# Fitting a nanobody to a charged site on argininosuccinate lyase

How does a binder grip a surface where acids and bases crowd around a few hydrophobic side chains? Burying a charge costs water, and a residue that attracts one neighbour may repel the next. That is the problem at this site on argininosuccinate lyase from Rhizobiales bacterium UBA3134, whose sequence here may be just one domain.

The target: MLAAQINAQAQNRQDFVLINKTGYEISEVYISTIKTNDWEENVIGDESLEDDEARTIRFANAGKACIWDLKVVYEDDDSTAVWNGIDLCKTSRVTLFYNRNSGRTSATFD

The starting nanobody: QVQLQESGGGLVQAGGSLRLSCAASGSLLSNDVVGWYRQAPGKQREFVAISVLGINRAAGSVKGRFTISRDNAKNTVYLQMNSLEPEDTAVYYCNVDTVFGRYWGQGTQVTVSA

Folding the sequences together gives this model.
Amino acid sequence: MLAAQINAQAQNRQDFVLINKTGYEISEVYISTIKTNDWEENVIGDESLEDDEARTIRFANAGKACIWDLKVVYEDDDSTAVWNGIDLCKTSRVTLFYNRNSGRTSATFD
Amino acid sequence: QVQLQESGGGLVQAGGSLRLSCAASGSLLSNDVVGWYRQAPGKQREFVAISVLGINRAAGSVKGRFTISRDNAKNTVYLQMNSLEPEDTAVYYCNVDTVFGRYWGQGTQVTVSA
Repeated sequence: MLAAQINAQAQNRQDFVLINKTGYEISEVYISTIKTNDWEENVIGDESLEDDEARTIRFANAGKACIWDLKVVYEDDDSTAVWNGIDLCKTSRVTLFYNRNSGRTSATFD
Repeated sequence: QVQLQESGGGLVQAGGSLRLSCAASGSLLSNDVVGWYRQAPGKQREFVAISVLGINRAAGSVKGRFTISRDNAKNTVYLQMNSLEPEDTAVYYCNVDTVFGRYWGQGTQVTVSA
């Protein structure tokens, strides 16, 4: 047990870190491939993602799909936002923004 | 399996400072989300600060007063708490969120007296 721990186990290439910079609490996060058009279960469970908080989004059985859609639900009013066509094979970090003056959401993919 | 042990809590007067430490039993990777959370009596656990991929962020309620840092060579995460207020009284928990799961420490009590 005192030996150095090794994180060499294979991980899904679609796994990513989600960073909430919207200014609002996110209560639910969903991901789906464009081919299934089915939202799966809430991937953050019952622990909301607060403003400036980050969470690892893990895929159990992503297969080969690289292109995914992301949906979030905001805690205070249950409104939603969707980002389509994210290449998660080339993205390890997704940062979400919201402009209160324009009412527009945006994201960066890195 | 990651095991986490917090230390550095205690009693401090308002306006004072504390530094919390969290020792991890395994290697911390840059893409592991490390963070601090707190829970006051009768309240939900709330986010305090995170560090991931060279990015450090703190919750709005503590921004400018609390600073997270990490020392990957020591597998240790720190929380520097300055200008402490009685409202900061809580149990502080270390958290590591990896591709394999989320892991929590047992917590360390911070008490800020007026």

Every structure and outcome below is computed, and none has been measured. Numbering runs sequentially along each chain rather than following an antibody scheme. Each round edits the nanobody, starting from the best design so far.

## Round 1: Asn31 to Leu

Is Asn31 to Leu an improvement or a regression? A predicted regression. In CDR1, the first binding loop, Asn31 only brushes the target's Gln11, Val17 and Thr56. Leucine loses the touch on Gln11 and gains no firm packing, so the edit is dropped.

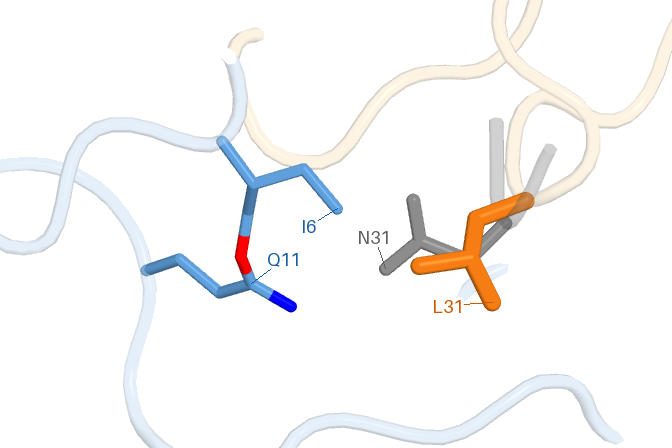
Asn31 to Leu near Ile6 and Gln11, with the old side chain gray, the new one orange and target residues blue. The close-ups each come from a single predicted structure, whose polar contacts are dashed; the text counts only contacts that most of the models share.

## Round 2: Asn31 to Val

Does Asn31 to Val help binding? No, the prediction is weaker binding. Valine grazes only the target's Val17. This exposed-looking spot may offer too little to reward a hydrophobic side chain, and Asn31 stays.

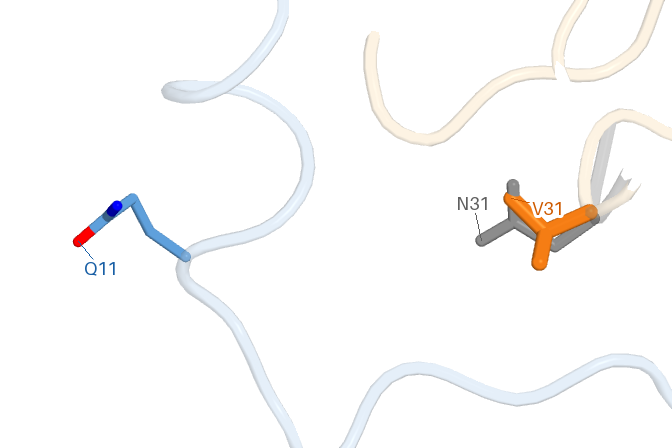
Asn31 to Val beside the target's Gln11.

## Round 3: Leu53 to Asp

Does Leu53 to Asp make a weaker binder? No, a stronger one is predicted. In CDR2, leucine lies against the target's Arg93, whereas aspartate forms a salt bridge with it, the likely source of the gain. The binder's Arg57 also settles against the target's Lys21. Asp53 is carried forward.

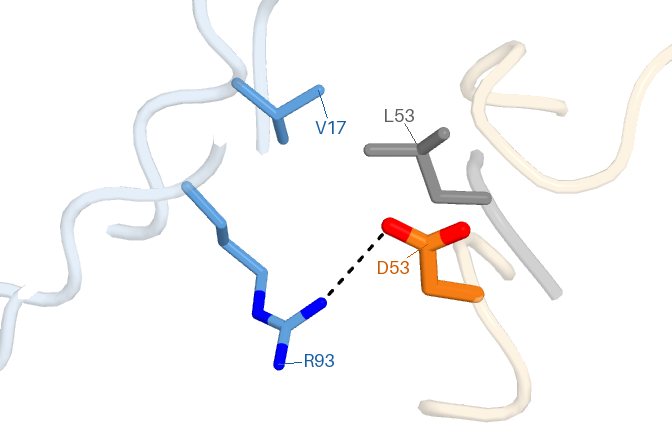
Leu53 to Asp with the target's Val17 and Arg93.

## Round 4: Asn31 to Asp

Should Asn31 to Asp keep, gain or lose binding? It is expected to lose a great deal, and no reliable pose emerges. Asn31's faint touch on the target's Val17 cannot explain this. Perhaps its neutral amide supports the loop in a way none of the three substitutes can. Asn31 remains.

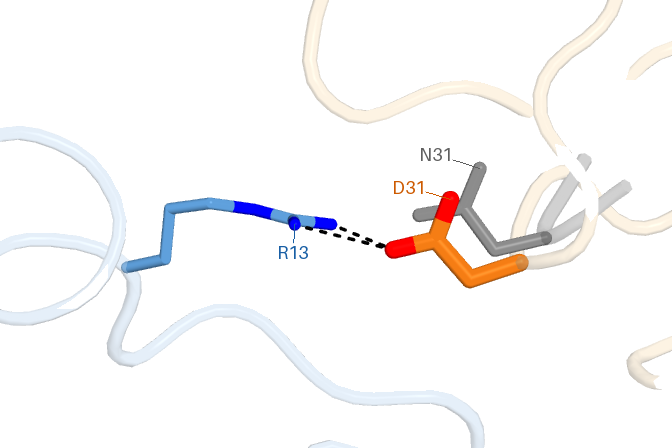
Asn31 to Asp near the target's Arg13.

## Round 5: Val33 to Ile and Thr98 to Ser

What is the outlook for Val33 to Ile with Thr98 to Ser? Predicted binding improves. In CDR1, valine rests on the target's Val17 and Ala54, and isoleucine, one carbon larger, also reaches Arg55 and Thr56. In CDR3, serine keeps threonine's backbone hydrogen bond to the target's Arg58. This round cannot divide the credit, and both edits are kept.

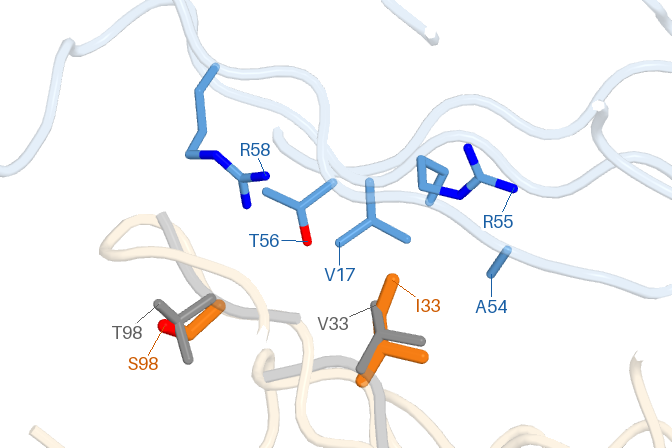
Val33 to Ile and Thr98 to Ser with the target's Val17, Ala54, Arg55, Thr56 and Arg58.

## Round 6: Phe100 to Tyr

Is Phe100 to Tyr a step forward or back? Neither, as predicted binding is on par. This CDR3 ring skims the target's Gln11 and Arg58, and tyrosine skims only Arg58. The added hydroxyl finds no evident partner, and Phe100 stays.

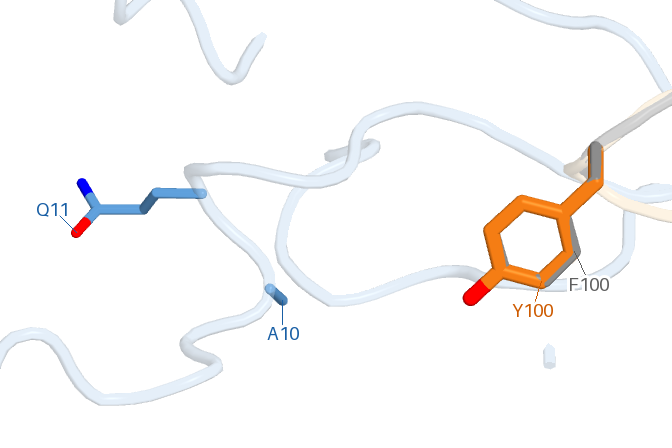
Phe100 to Tyr near the target's Ala10 and Gln11.

## Round 7: Arg57 to Glu and Asp97 to Gln

Do Arg57 to Glu and Asp97 to Gln strengthen binding? No, predicted binding falls sharply, with no trustworthy pose. Arg57 in CDR2 had a salt bridge to the target's Asp52, which glutamate might repel. Asp97 in CDR3 had hydrogen bonds to the target's Thr56 and a salt bridge to Arg58, which needs a charge glutamine lacks. Either edit could be responsible, and both are dropped.

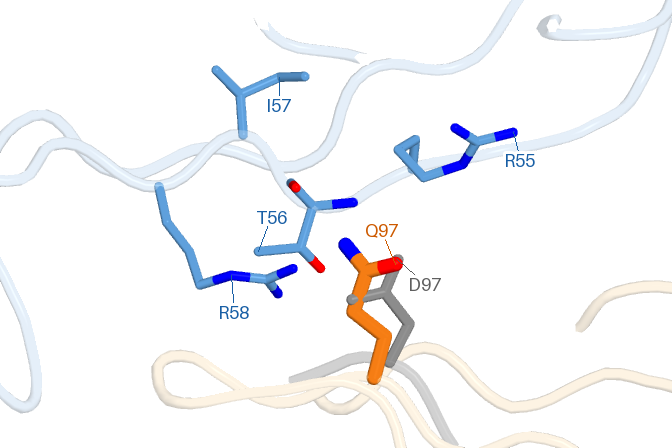
Asp97 to Gln, laid onto the earlier design's pose, with the target's Arg55, Thr56, Ile57 and Arg58.

## Round 8: Ser98 to Leu

Does Ser98 to Leu weaken the binder? Yes, greatly, in the prediction. The backbone bond to the target's Arg58 survives, but the binder's Ile33, Val52 and Ile55 lose their packing on Thr56, Val17 and Arg93, respectively. Despite new contacts from the binder's Arg57 and Asp97, the bulk seems to shift the nanobody unfavorably. Ser98 stays.

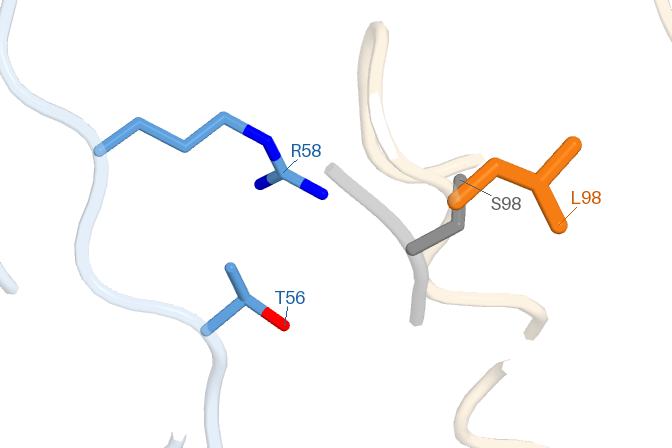
Ser98 to Leu beside the target's Thr56 and Arg58.

## Round 9: Gly101 to Leu

Is Gly101 to Leu likely to hold, gain or lose binding? A large loss is predicted. Both residues merely graze the target's Arg58, yet the same three packing contacts vanish as in round 8. CDR3 may need glycine's flexibility or small size, so Gly101 is retained.

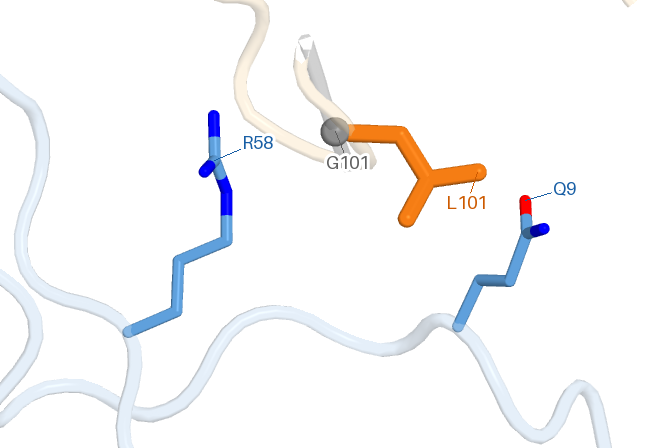
Gly101 to Leu near the target's Gln9 and Arg58.

## Round 10: Arg57 to Leu

What should we expect from Arg57 to Leu? Better predicted binding. Arginine forms a salt bridge with the target's Asp52, but also presses its positive charge against Lys21. Leucine simply packs on Asp52. Relieving the repulsion appears to be worth more than the lost bridge, and Leu57 is carried forward.

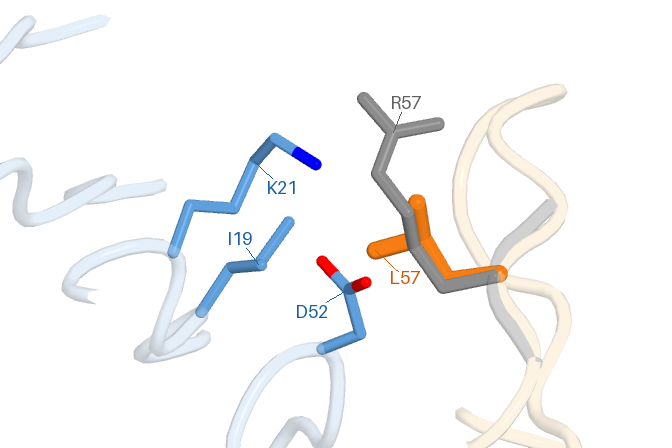
Arg57 to Leu with the target's Ile19, Lys21 and Asp52.

## Round 11: Ser98 to Thr

Is Ser98 to Thr better or worse? Neither, by prediction. Both small residues make the backbone bond to the target's Arg58. Since undoing this edit changes so little, Ile33 probably supplied the gain in round 5. Ser98 stays.

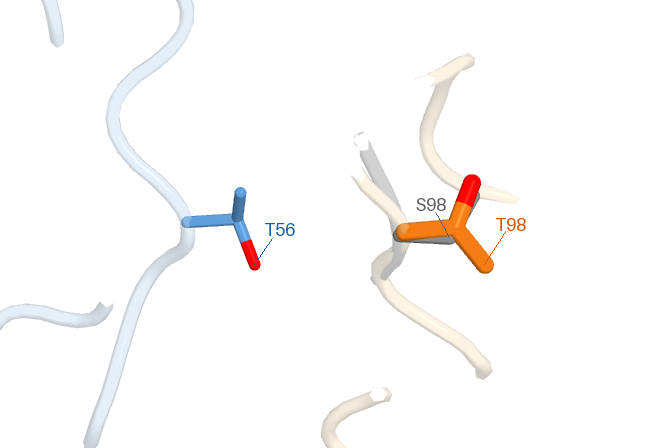
Ser98 to Thr beside the target's Thr56.

## Round 12: Leu57 to Thr

Does Leu57 to Thr raise binding? No, predicted binding stays about the same. Threonine still packs on the target's Asp52 and adds a hydrogen bond to its backbone. Being uncharged may matter more here than being hydrophobic. Leu57 remains.

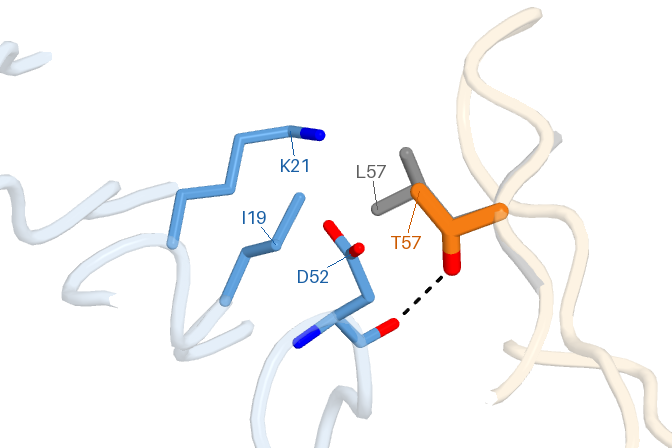
Leu57 to Thr with the target's Ile19, Lys21 and Asp52.

## Round 13: Asp53 to Ser and Ser98 to Pro

Do Asp53 to Ser and Ser98 to Pro give a weaker binder? Yes, a far weaker one is predicted. The salt bridge to the target's Arg93 becomes a hydrogen bond. Proline keeps the backbone bond to Arg58 but may distort CDR3, and the binder's Ile33 slips off the target's Thr56. The effects cannot be separated, and neither edit is kept.

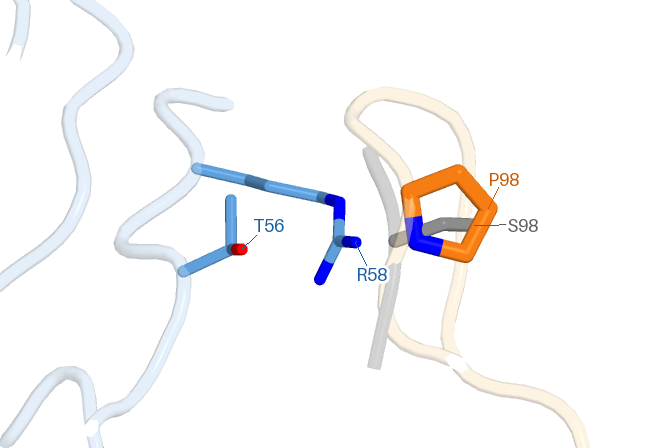
Ser98 to Pro beside the target's Thr56 and Arg58.

## Round 14: Ala58 to Lys and Arg102 to Met

Will Ala58 to Lys with Arg102 to Met keep, gain or lose binding? A loss is expected. In CDR2, lysine only brushes the target's Asp52, as alanine does. In CDR3, methionine removes a like charge near the target's Arg55, but gives up packing there and a salt bridge to Glu47. Those losses may matter, though neither edit is tested alone. Both are dropped.

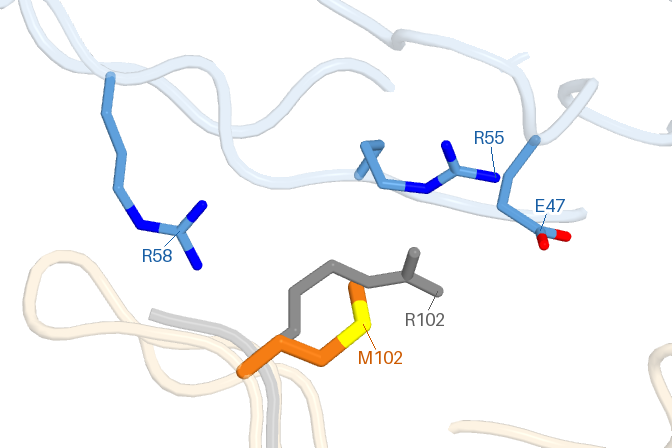
Arg102 to Met with the target's Glu47, Arg55 and Arg58.

## Round 15: Asp97 to Glu

What is the forecast for Asp97 to Glu? Predicted binding is heavily impaired. The longer acid pairs with the target's Arg55 instead of Arg58. It keeps a hydrogen bond to Thr56's backbone but loses the other bond and the packing there. Reach seems to matter as well as charge, and Asp97 stays.

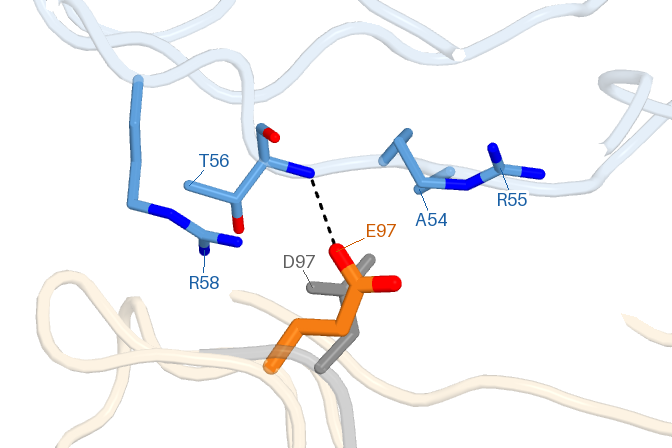
Asp97 to Glu with the target's Ala54, Arg55, Thr56 and Arg58.

## Round 16: Leu57 to His and Gly101 to Leu

Are Leu57 to His and Gly101 to Leu an advance or a setback? A large predicted setback, without a dependable pose. Beforehand, Leu57 packs on the target's Asp52 and Gly101 makes a backbone hydrogen bond to Arg58. Leu101 alone was very costly in round 9, so histidine cannot be judged. Both are dropped.

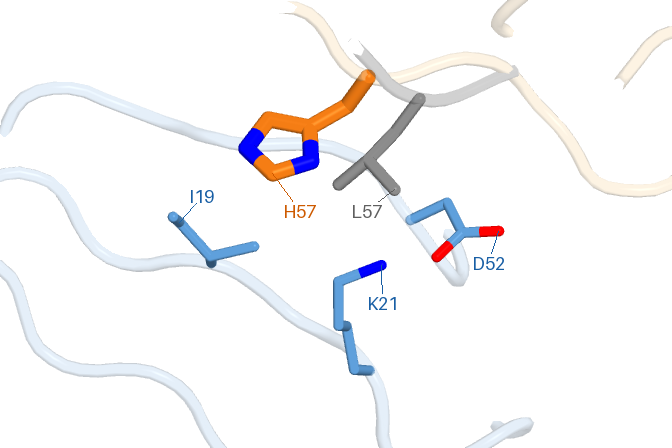
Leu57 to His with the target's Ile19, Lys21 and Asp52.

## Round 17: Val34 to Ala and Ser98 to Thr

Do Val34 to Ala and Ser98 to Thr improve binding? No, the prediction is about level. Position 34 in CDR1 has no steady target contact either way, and threonine keeps the backbone bond to the target's Arg58. The binder's Phe100 picks up packing on the target's Ala10 without clear benefit. Neither edit is kept.

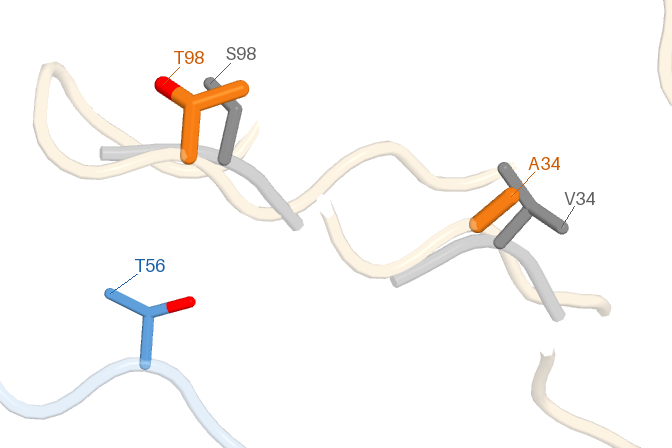
Ser98 to Thr and Val34 to Ala, with the target's Thr56.

## What this target wants

The best design overall comes from round 10 and carries Ile33, Asp53, Leu57 and Ser98. Its modelled interface is confident, and its predicted binding is far better than the start's.

Its sequence: QVQLQESGGGLVQAGGSLRLSCAASGSLLSNDIVGWYRQAPGKQREFVAISVDGINLAAGSVKGRFTISRDNAKNTVYLQMNSLEPEDTAVYYCNVDSVFGRYWGQGTQVTVSA

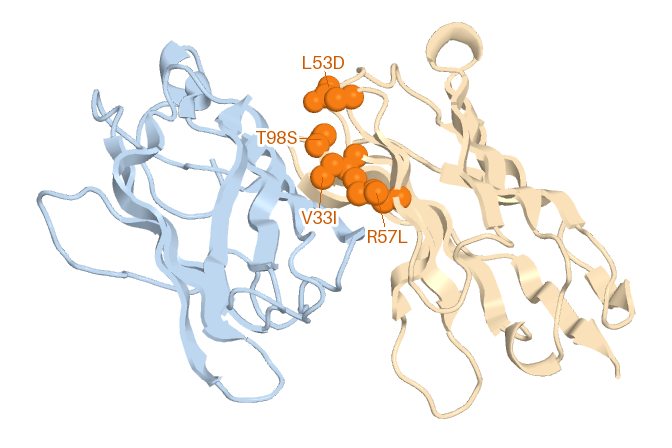
The final complex, target pale blue and binder pale orange, with side chains changed from the start as orange spheres.

The predictions favor aspartate at binder position 53, facing the target's Arg93, and at 97, where its short reach suits Thr56 and Arg58. They favor isoleucine at 33, across the target's Val17 and Ala54 to Thr56, and uncharged leucine or threonine at 57, between Lys21 and Asp52.

In CDR3, they favor serine or threonine at 98, glycine at 101 and probably Arg102, paired with the target's Glu47. The untested framework contributes too: Tyr37 and Phe47 lie on the target's Glu53, while Arg45 and Lys63 pair with its Glu47 and Asp52.

The models argue against leucine's bulk at 98 or 101, a longer side chain at 97, arginine beside the target's Lys21, and replacing Asn31 with leucine, valine or aspartate, however little it seems to touch.